Client: The target is a PRC-barrel domain-containing protein from Streptacidiphilus: MSHRLWSYPSDSAVVAGEDVTGYRVEAADGPVGHVEAVLDRDERRCLIVDTGTWILGRRVVVPAGTVARVDCAAKAVHVALTRDQIKGAPAFERDDDFWTTLGRYYGAFPGFGPML

My starting nanobody is: QVQLVESGGGLVRTGGSLRLSCAASGSTFRAYIFKWYRQAPGLQREWIATIFPSGKPVYASSVEGRFTGSRENEETVYLYLNNLEPEDTAVYYCEVRPSGSTDSYWGQGTQVTVSS

Backbone model:
Amino acid sequence: MSHRLWSYPSDSAVVAGEDVTGYRVEAADGPVGHVEAVLDRDERRCLIVDTGTWILGRRVVVPAGTVARVDCAAKAVHVALTRDQIKGAPAFERDDDFWTTLGRYYGAFPGFGPML
Amino acid sequence: QVQLVESGGGLVRTGGSLRLSCAASGSTFRAYIFKWYRQAPGLQREWIATIFPSGKPVYASSVEGRFTGSRENEETVYLYLNNLEPEDTAVYYCEVRPSGSTDSYWGQGTQVTVSS
């Protein structure tokens, strides 16, 4: 079980109590959208991201462990993902096992999988 | 004001390796995120890697497994180019975005030429 996937980096402003709702979300290769909500569901911490016109009408769920940097001065959240990785994630509200499916998807990428 | 200098480019045979470096300077420089791009003749600039403040790299699929990014310190990053192919021939650019700013700073680029 990968607890790192669902936990913000210990030095992040989110852990220090900053509210990142409304912040821009930036992938490694470009913009994704804005934080619509910060969610903590059964110790699965994540961001709900409004993709605006990029993936028209779609919200995406970004696990806390993928957050690489929170820049409070610039109002930006940087994630260690590419835009293609985010676009390929399970659609929000697809099924009852959404959270397990999402964890399996992101856990397959280097650095987020089962820890040794 | 931030100045970026890329170096380490050159001519190499197919299958060869090079190490590129990006060094930032400036009394107020606080780069959190370094990005590498490349531009081949007649093509658009392509993002190839991002190195986060922690040193965590994220790569474009076109170079993953062959290129390795690392951070030496707050002001210097490297990009190791391995198993080079003629398609990797390009000018390689470094970009940095200081904390709290939407402004980006770019170097002049370093030429990589891969011969068959």
């Amino acid at each position: 079980m990968s607890h790192r996937l669902w936990s913000y980096p210990s030095d992040s402003a989110v852990v220090a109590g900053e509210d990142v709702t409304g912040y821009r979300v930036e992938a490694a290769d470009g913009p994704v959208g804005h934080v619509e909500a910060v969610l903590d569901r059964d110790e699965r911490r994540c961001l709900i991201v409004d993709t605006g016109t990029w993936i028209l009408g779609r919200r995406v769920v970004v696990p806390a462990g993928t957050v690489a940097r929170v820049d409070c001065a610039a109002k930006a959240v940087h994630v260690a993902l590419t835009r293609d990785q985010i676009k390929g994630a399970p659609a929000f509200e697809r099924d009852d096992d959404f959270w397990t499916t999402l964890g399996r998807y992101y856990g397959a990428f280097p650095g987020f999988g089962p820890m040794l | 004001q931030v100045q970026l200098v890329e170096s380490g480019g050159g001519l190499v045979r197919t299958g060869g390796s090079l190490r590129l470096s990006c060094a930032a300077s400036g009394s107020t420089f606080r780069a959190y995120i370094f990005k590498w791009y490349r531009q081949a003749p007649g093509l658009q600039r392509e993002w190839i890697a991002t190195i986060f403040p922690s040193g965590k790299p994220v790569y474009a699929s076109s170079v993953e497994g062959r290129f390795t990014g690392s951070r030496e310190n707050e002001e210097t990053v490297y990009l190791y180019l391995n198993n080079l192919e003629p398609e990797d021939t390009a000018v390689y650019y470094c970009e940095v975005r200081p904390s709290g700013s939407t402004d980006s700073y770019w170097g002049q680029g370093t030429q990589v030429t891969v011969s068959s």

How does it sit, with each chain numbered sequentially?

Consultant: The structures are computed, and every effect on binding is a prediction from the modelled interface, not a measurement. Binder K35, W47 and T50 hydrogen-bond to the backbone of target A28, while F52, K56 and V58 in CDR2 cover a patch formed by target A28, A68, A80 and F112. Binder I33 rests on target H78. In CDR3, the G100 backbone hydrogen-bonds to target D71, and R97 lies near the like-charged target R24.

Client: What does F52I+G100M do?

Consultant: Predicted binding is weaker. Binder F52 lies on target A28, A68 and A80, and the mutant has no reliable pose. Losing the ring or crowding the glycine beside target D71 could each be responsible.

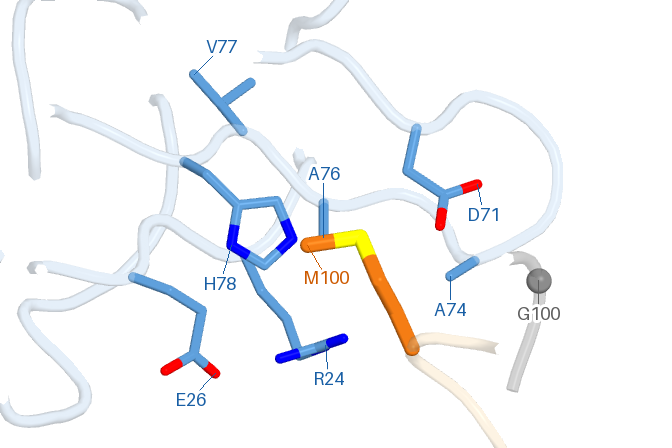
G100M overlaid on the earlier pose near target D71, A74 and H78, with the old side chain gray, the new one orange and target residues blue. In every panel, a dashed line is a polar contact in that particular model; only those that persist from model to model count as bonds in the text.

Client: How about Y32Q+S99P?

Consultant: This mutant is expected to be a stronger binder and becomes the running best. Binder position 32 only grazes target R69 either way, and P99 brushes R69 as well as D71. Elsewhere, binder F52 gains packing on target V79, and K56 a hydrogen bond to the target P110 backbone. Proline may stiffen CDR3, but neither mutation can be credited alone.

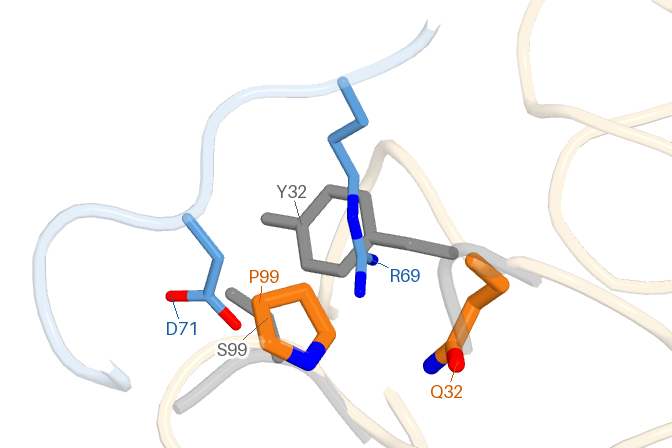
Y32Q and S99P with target R69 and D71.

Client: And F52D+G100V?

Consultant: Predicted binding is much weaker, with no dependable pose. Aspartate puts a charge where binder F52 covers nonpolar target residues, and valine restricts the backbone that bonds to target D71. Either could hurt.

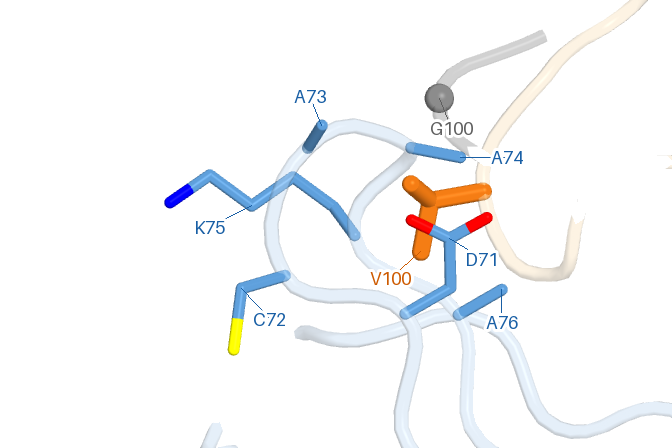
G100V overlaid on the earlier pose near target D71, A73 and A74.

Client: What happens with T50I+P99N?

Consultant: The pair is computed to be strongly unfavorable, and the nanobody finds no convincing placement. Isoleucine lacks the hydroxyl that binder T50 can offer the target A28 backbone, while asparagine gives up proline's rigidity.

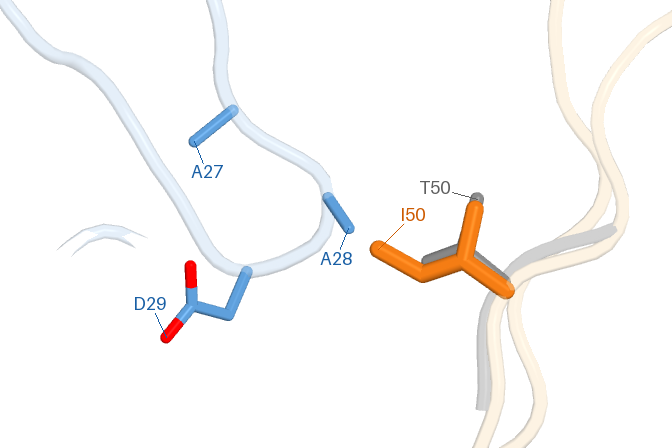
T50I overlaid on the earlier pose beside target A27, A28 and D29.

Client: What about P53Y?

Consultant: It is predicted to bind far more weakly. Binder P53 hardly meets target R69, so lost contacts don't explain why the pose becomes uncertain. Proline may shape CDR2, or tyrosine may be too bulky.

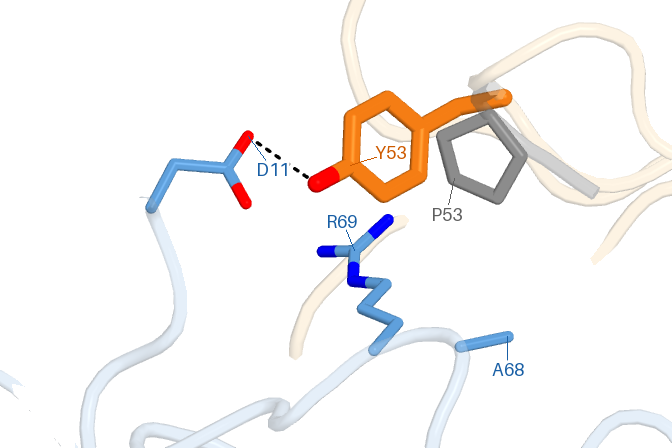
P53Y with target D11, A68 and R69.

Client: How does T50E+T102E fare?

Consultant: This is expected to be a much weaker binder, without a trustworthy pose. Binder T102 has no lasting target contact, whereas T50 sits against target A28. I suspect a long acid fits poorly there, near target D29, though the mutations aren't separated.

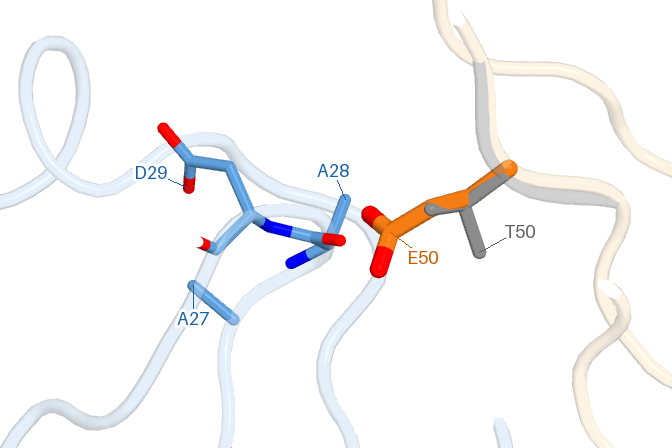
T50E overlaid on the earlier pose beside target A28 and D29.

Client: And I33L+G100E?

Consultant: Predicted binding is far weaker, and no clear pose emerges. Leucine reshapes the binder side chain resting on target R69 and H78, while glutamate brings negative charge toward target D71. Both are plausible causes.

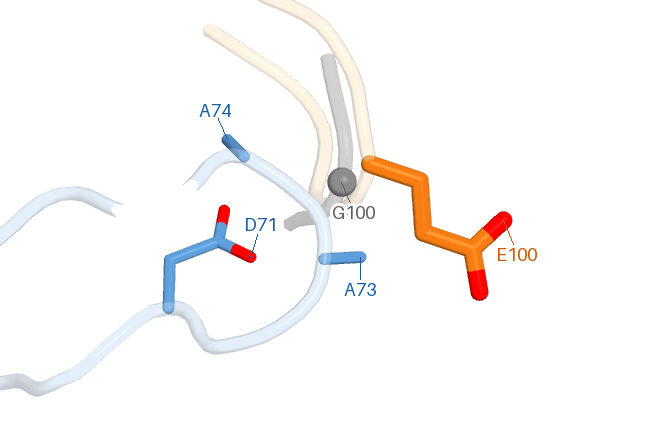
G100E with target D71, A73 and A74.

Client: What does I33Q do?

Consultant: It is computed to be unfavorable. Glutamine keeps the packing on target H78 and adds a hydrogen bond to it, but no longer packs on target R69. Binder A31 also loses its backbone hydrogen bond to R69. The new bond apparently cannot repay those losses.

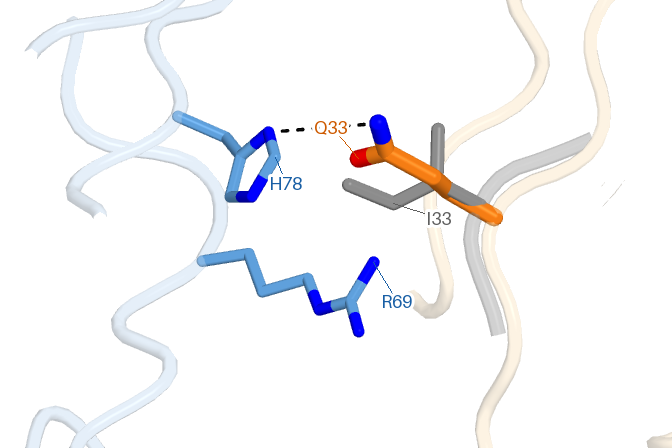
I33Q with target R69 and H78.

Client: How about S101T?

Consultant: Predicted binding is essentially unchanged, so S101 stays. The binder's serine has no persistent contact, and threonine merely skims target D71 and A74, presumably too lightly to matter.

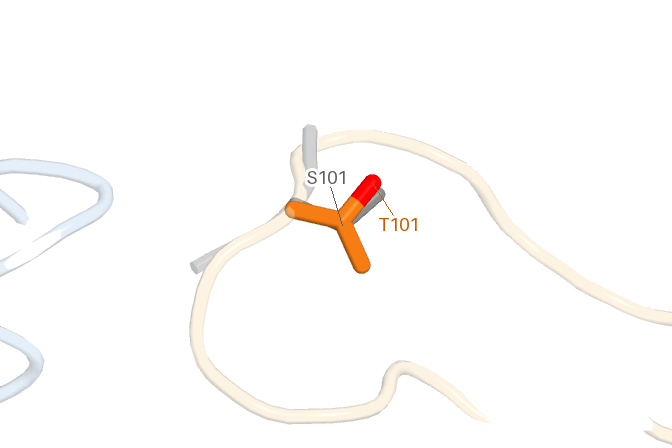
S101T, with no target residue close enough to draw.

Client: And V58L?

Consultant: The mutant is predicted to bind much more weakly and has no settled pose. Binder V58 nestles against target A28 and A80. Leucine is also nonpolar, so its extra length and different branching are the likely trouble.

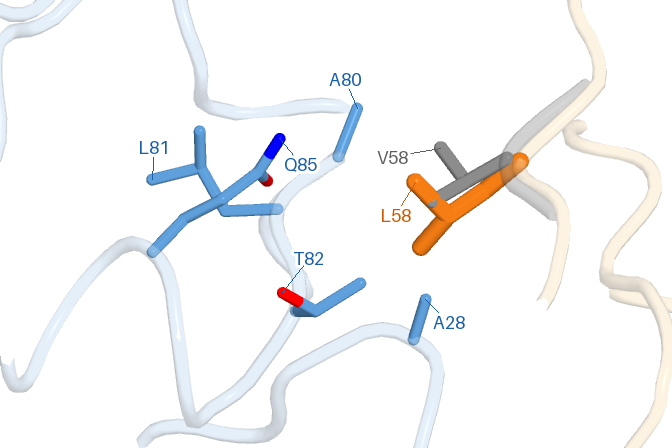
V58L overlaid on the earlier pose near target A28, A80 and T82.

Client: What happens with A31E?

Consultant: Predicted binding is stronger, and E31 joins the running best. This CDR1 position keeps its backbone hydrogen bond to target R69 but loses alanine's packing there. The contacts don't explain the gain; attraction to the arginine might, although no salt bridge appears.

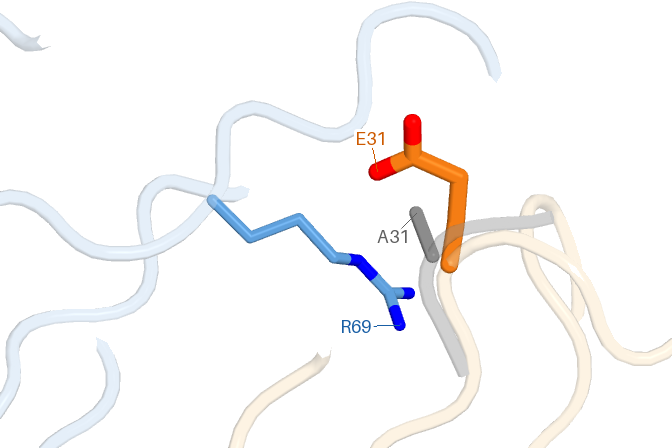
A31E with target R69.

Client: What about R97D?

Consultant: This mutation is computed to be favorable and is carried forward. Binder R97 only grazes target R69, whereas D97 forms a backbone hydrogen bond to it, and binder P99 now packs on it too. Binder K35 loses its bond to target A28. Reversing the charge probably lets CDR3 settle closer to the target's arginine.

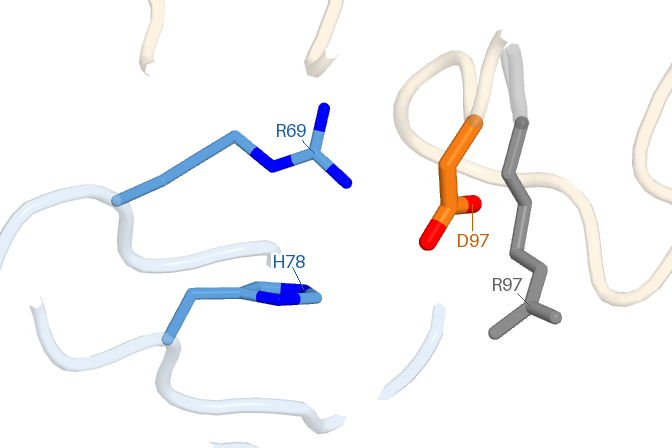
R97D with target R69 and H78.

Client: How does V58M fare?

Consultant: It is expected to be a far weaker binder, with no credible pose. Even a flexible nonpolar chain seems too long for valine's place against target A28 and A80.

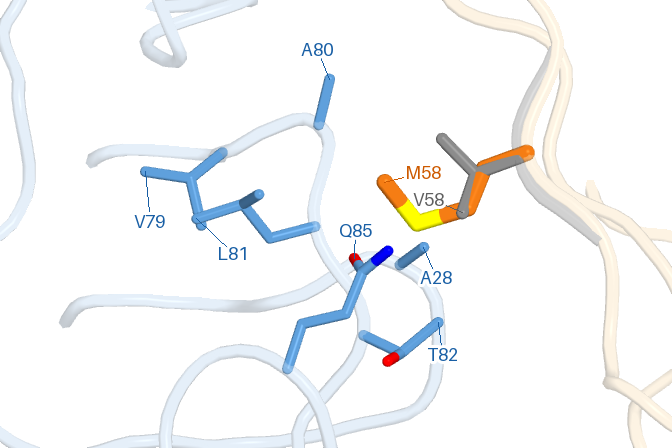
V58M overlaid on the earlier pose near target A28, A80 and L81.

Client: And I33Y+G100S?

Consultant: Together they are computed to be highly unfavorable, leaving the pose unresolved. Tyrosine may crowd target R69 and H78, and serine may constrain the binder backbone at target D71. Their effects can't be separated.

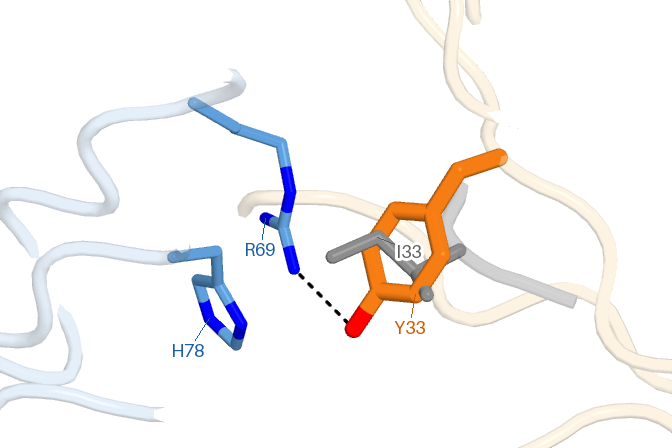
I33Y with target R69 and H78.

Client: What does I33S do?

Consultant: Predicted binding is much weaker, again without a reliable pose. Serine is probably too small and polar to replace isoleucine's packing on target R69 and H78. Glutamine, with a milder penalty, at least reaches H78.

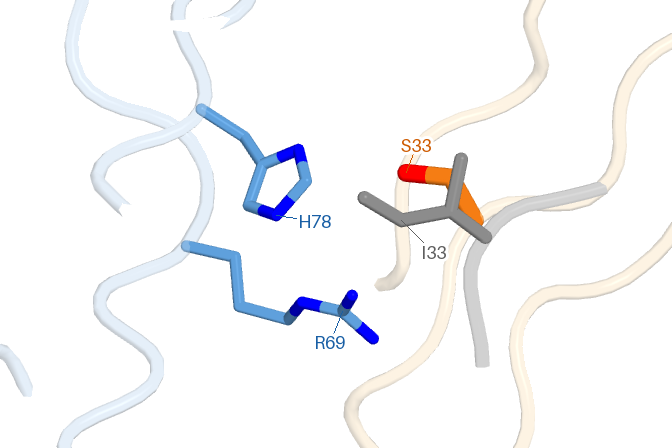
I33S overlaid on the earlier pose beside target R69 and H78.

Client: How about K56W?

Consultant: The mutant is predicted to bind about as tightly, so K56 remains. Tryptophan keeps lysine's packing on target A80 and F112 and also reaches target H3 and T66. Here, broader contact brings no computed benefit.

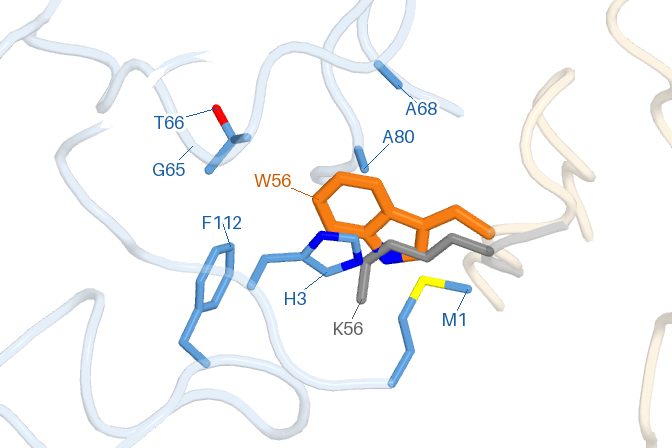
K56W with target H3, T66, A80 and F112.

Client: And V58G?

Consultant: It is predicted to bind far more weakly. Glycine makes no sustained target contact, giving up valine's packing on target A28 and A80. Taken with leucine and methionine, this suggests a space that needs filling but allows little excess.

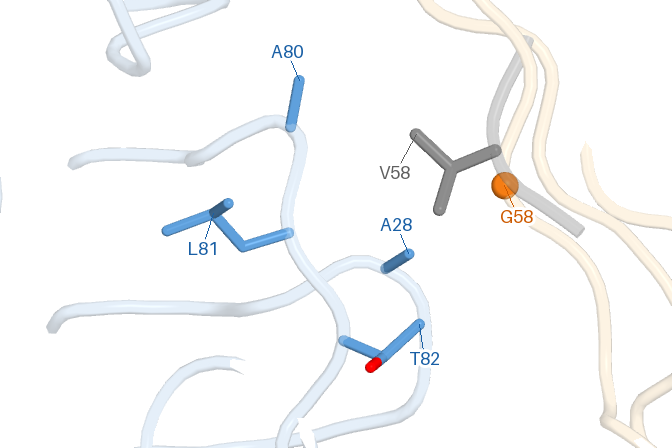
V58G with target A28, A80, L81 and T82.

Client: What happens with D97H?

Consultant: Predicted binding is much weaker. The nanobody shifts, and position 97 trades its backbone bond to target R69 for a hydrogen bond to target R59. Binder F52 loses its packing on target V79, and P99 its packing on R69. Like arginine, histidine lacks the negative charge that may hold CDR3 by R69.

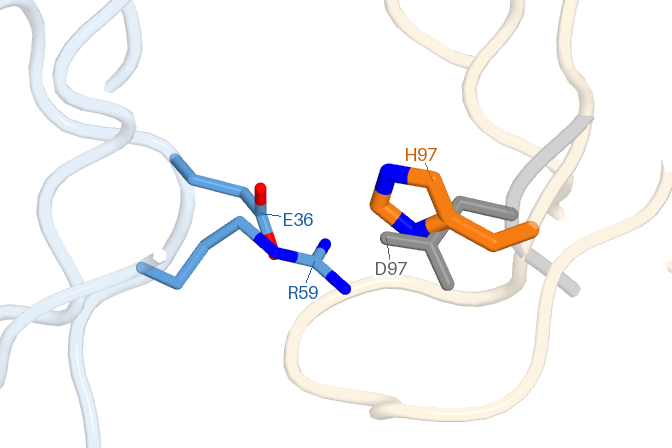
D97H near target E36 and R59, with the old binder overlaid on the new pose.

Client: Which design comes out best overall?

Consultant: The one carrying A31E+Y32Q+R97D+S99P. It is expected to be a much stronger binder than the start, and its interface is modelled with confidence. Its sequence is: QVQLVESGGGLVRTGGSLRLSCAASGSTFREQIFKWYRQAPGLQREWIATIFPSGKPVYASSVEGRFTGSRENEETVYLYLNNLEPEDTAVYYCEVDPPGSTDSYWGQGTQVTVSS

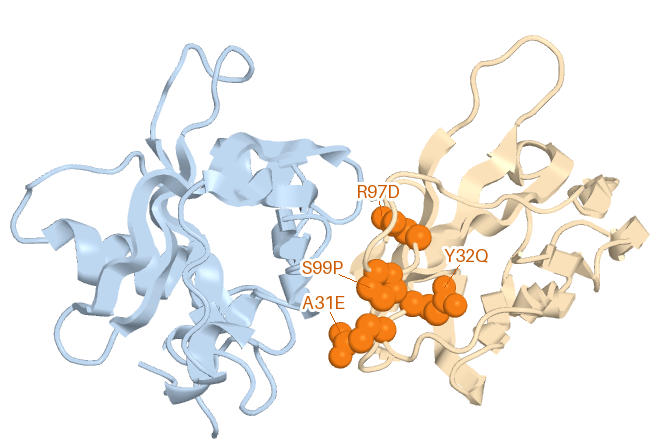
The final complex, with the target pale blue, the binder pale orange and side chains that differ from the start as orange spheres.

Client: So what does this target want from a binder?

Consultant: The predictions favor a close fit in two areas. On the alanine-rich patch around target A28 and A80, they favor compact, nonpolar binder V58, with longer chains and glycine both disfavored. Binder F52 adds an aromatic face, and W47 and T50 hydrogen-bond to the target A28 backbone. Keep binder P53 nearby; position 56 accepts lysine or tryptophan.

Around target R69, they favor acidic binder E31 and D97, whose backbones bond to it, with P99 alongside and nonpolar I33 spanning R69 and H78. Avoid arginine or histidine at binder 97, and serine or glutamine at 33. Binder G100 supplies the backbone bond to target D71. Keeping T50, F52 and G100 is the cautious choice, since every mutant altering them is predicted to bind more weakly, although none of them is changed alone.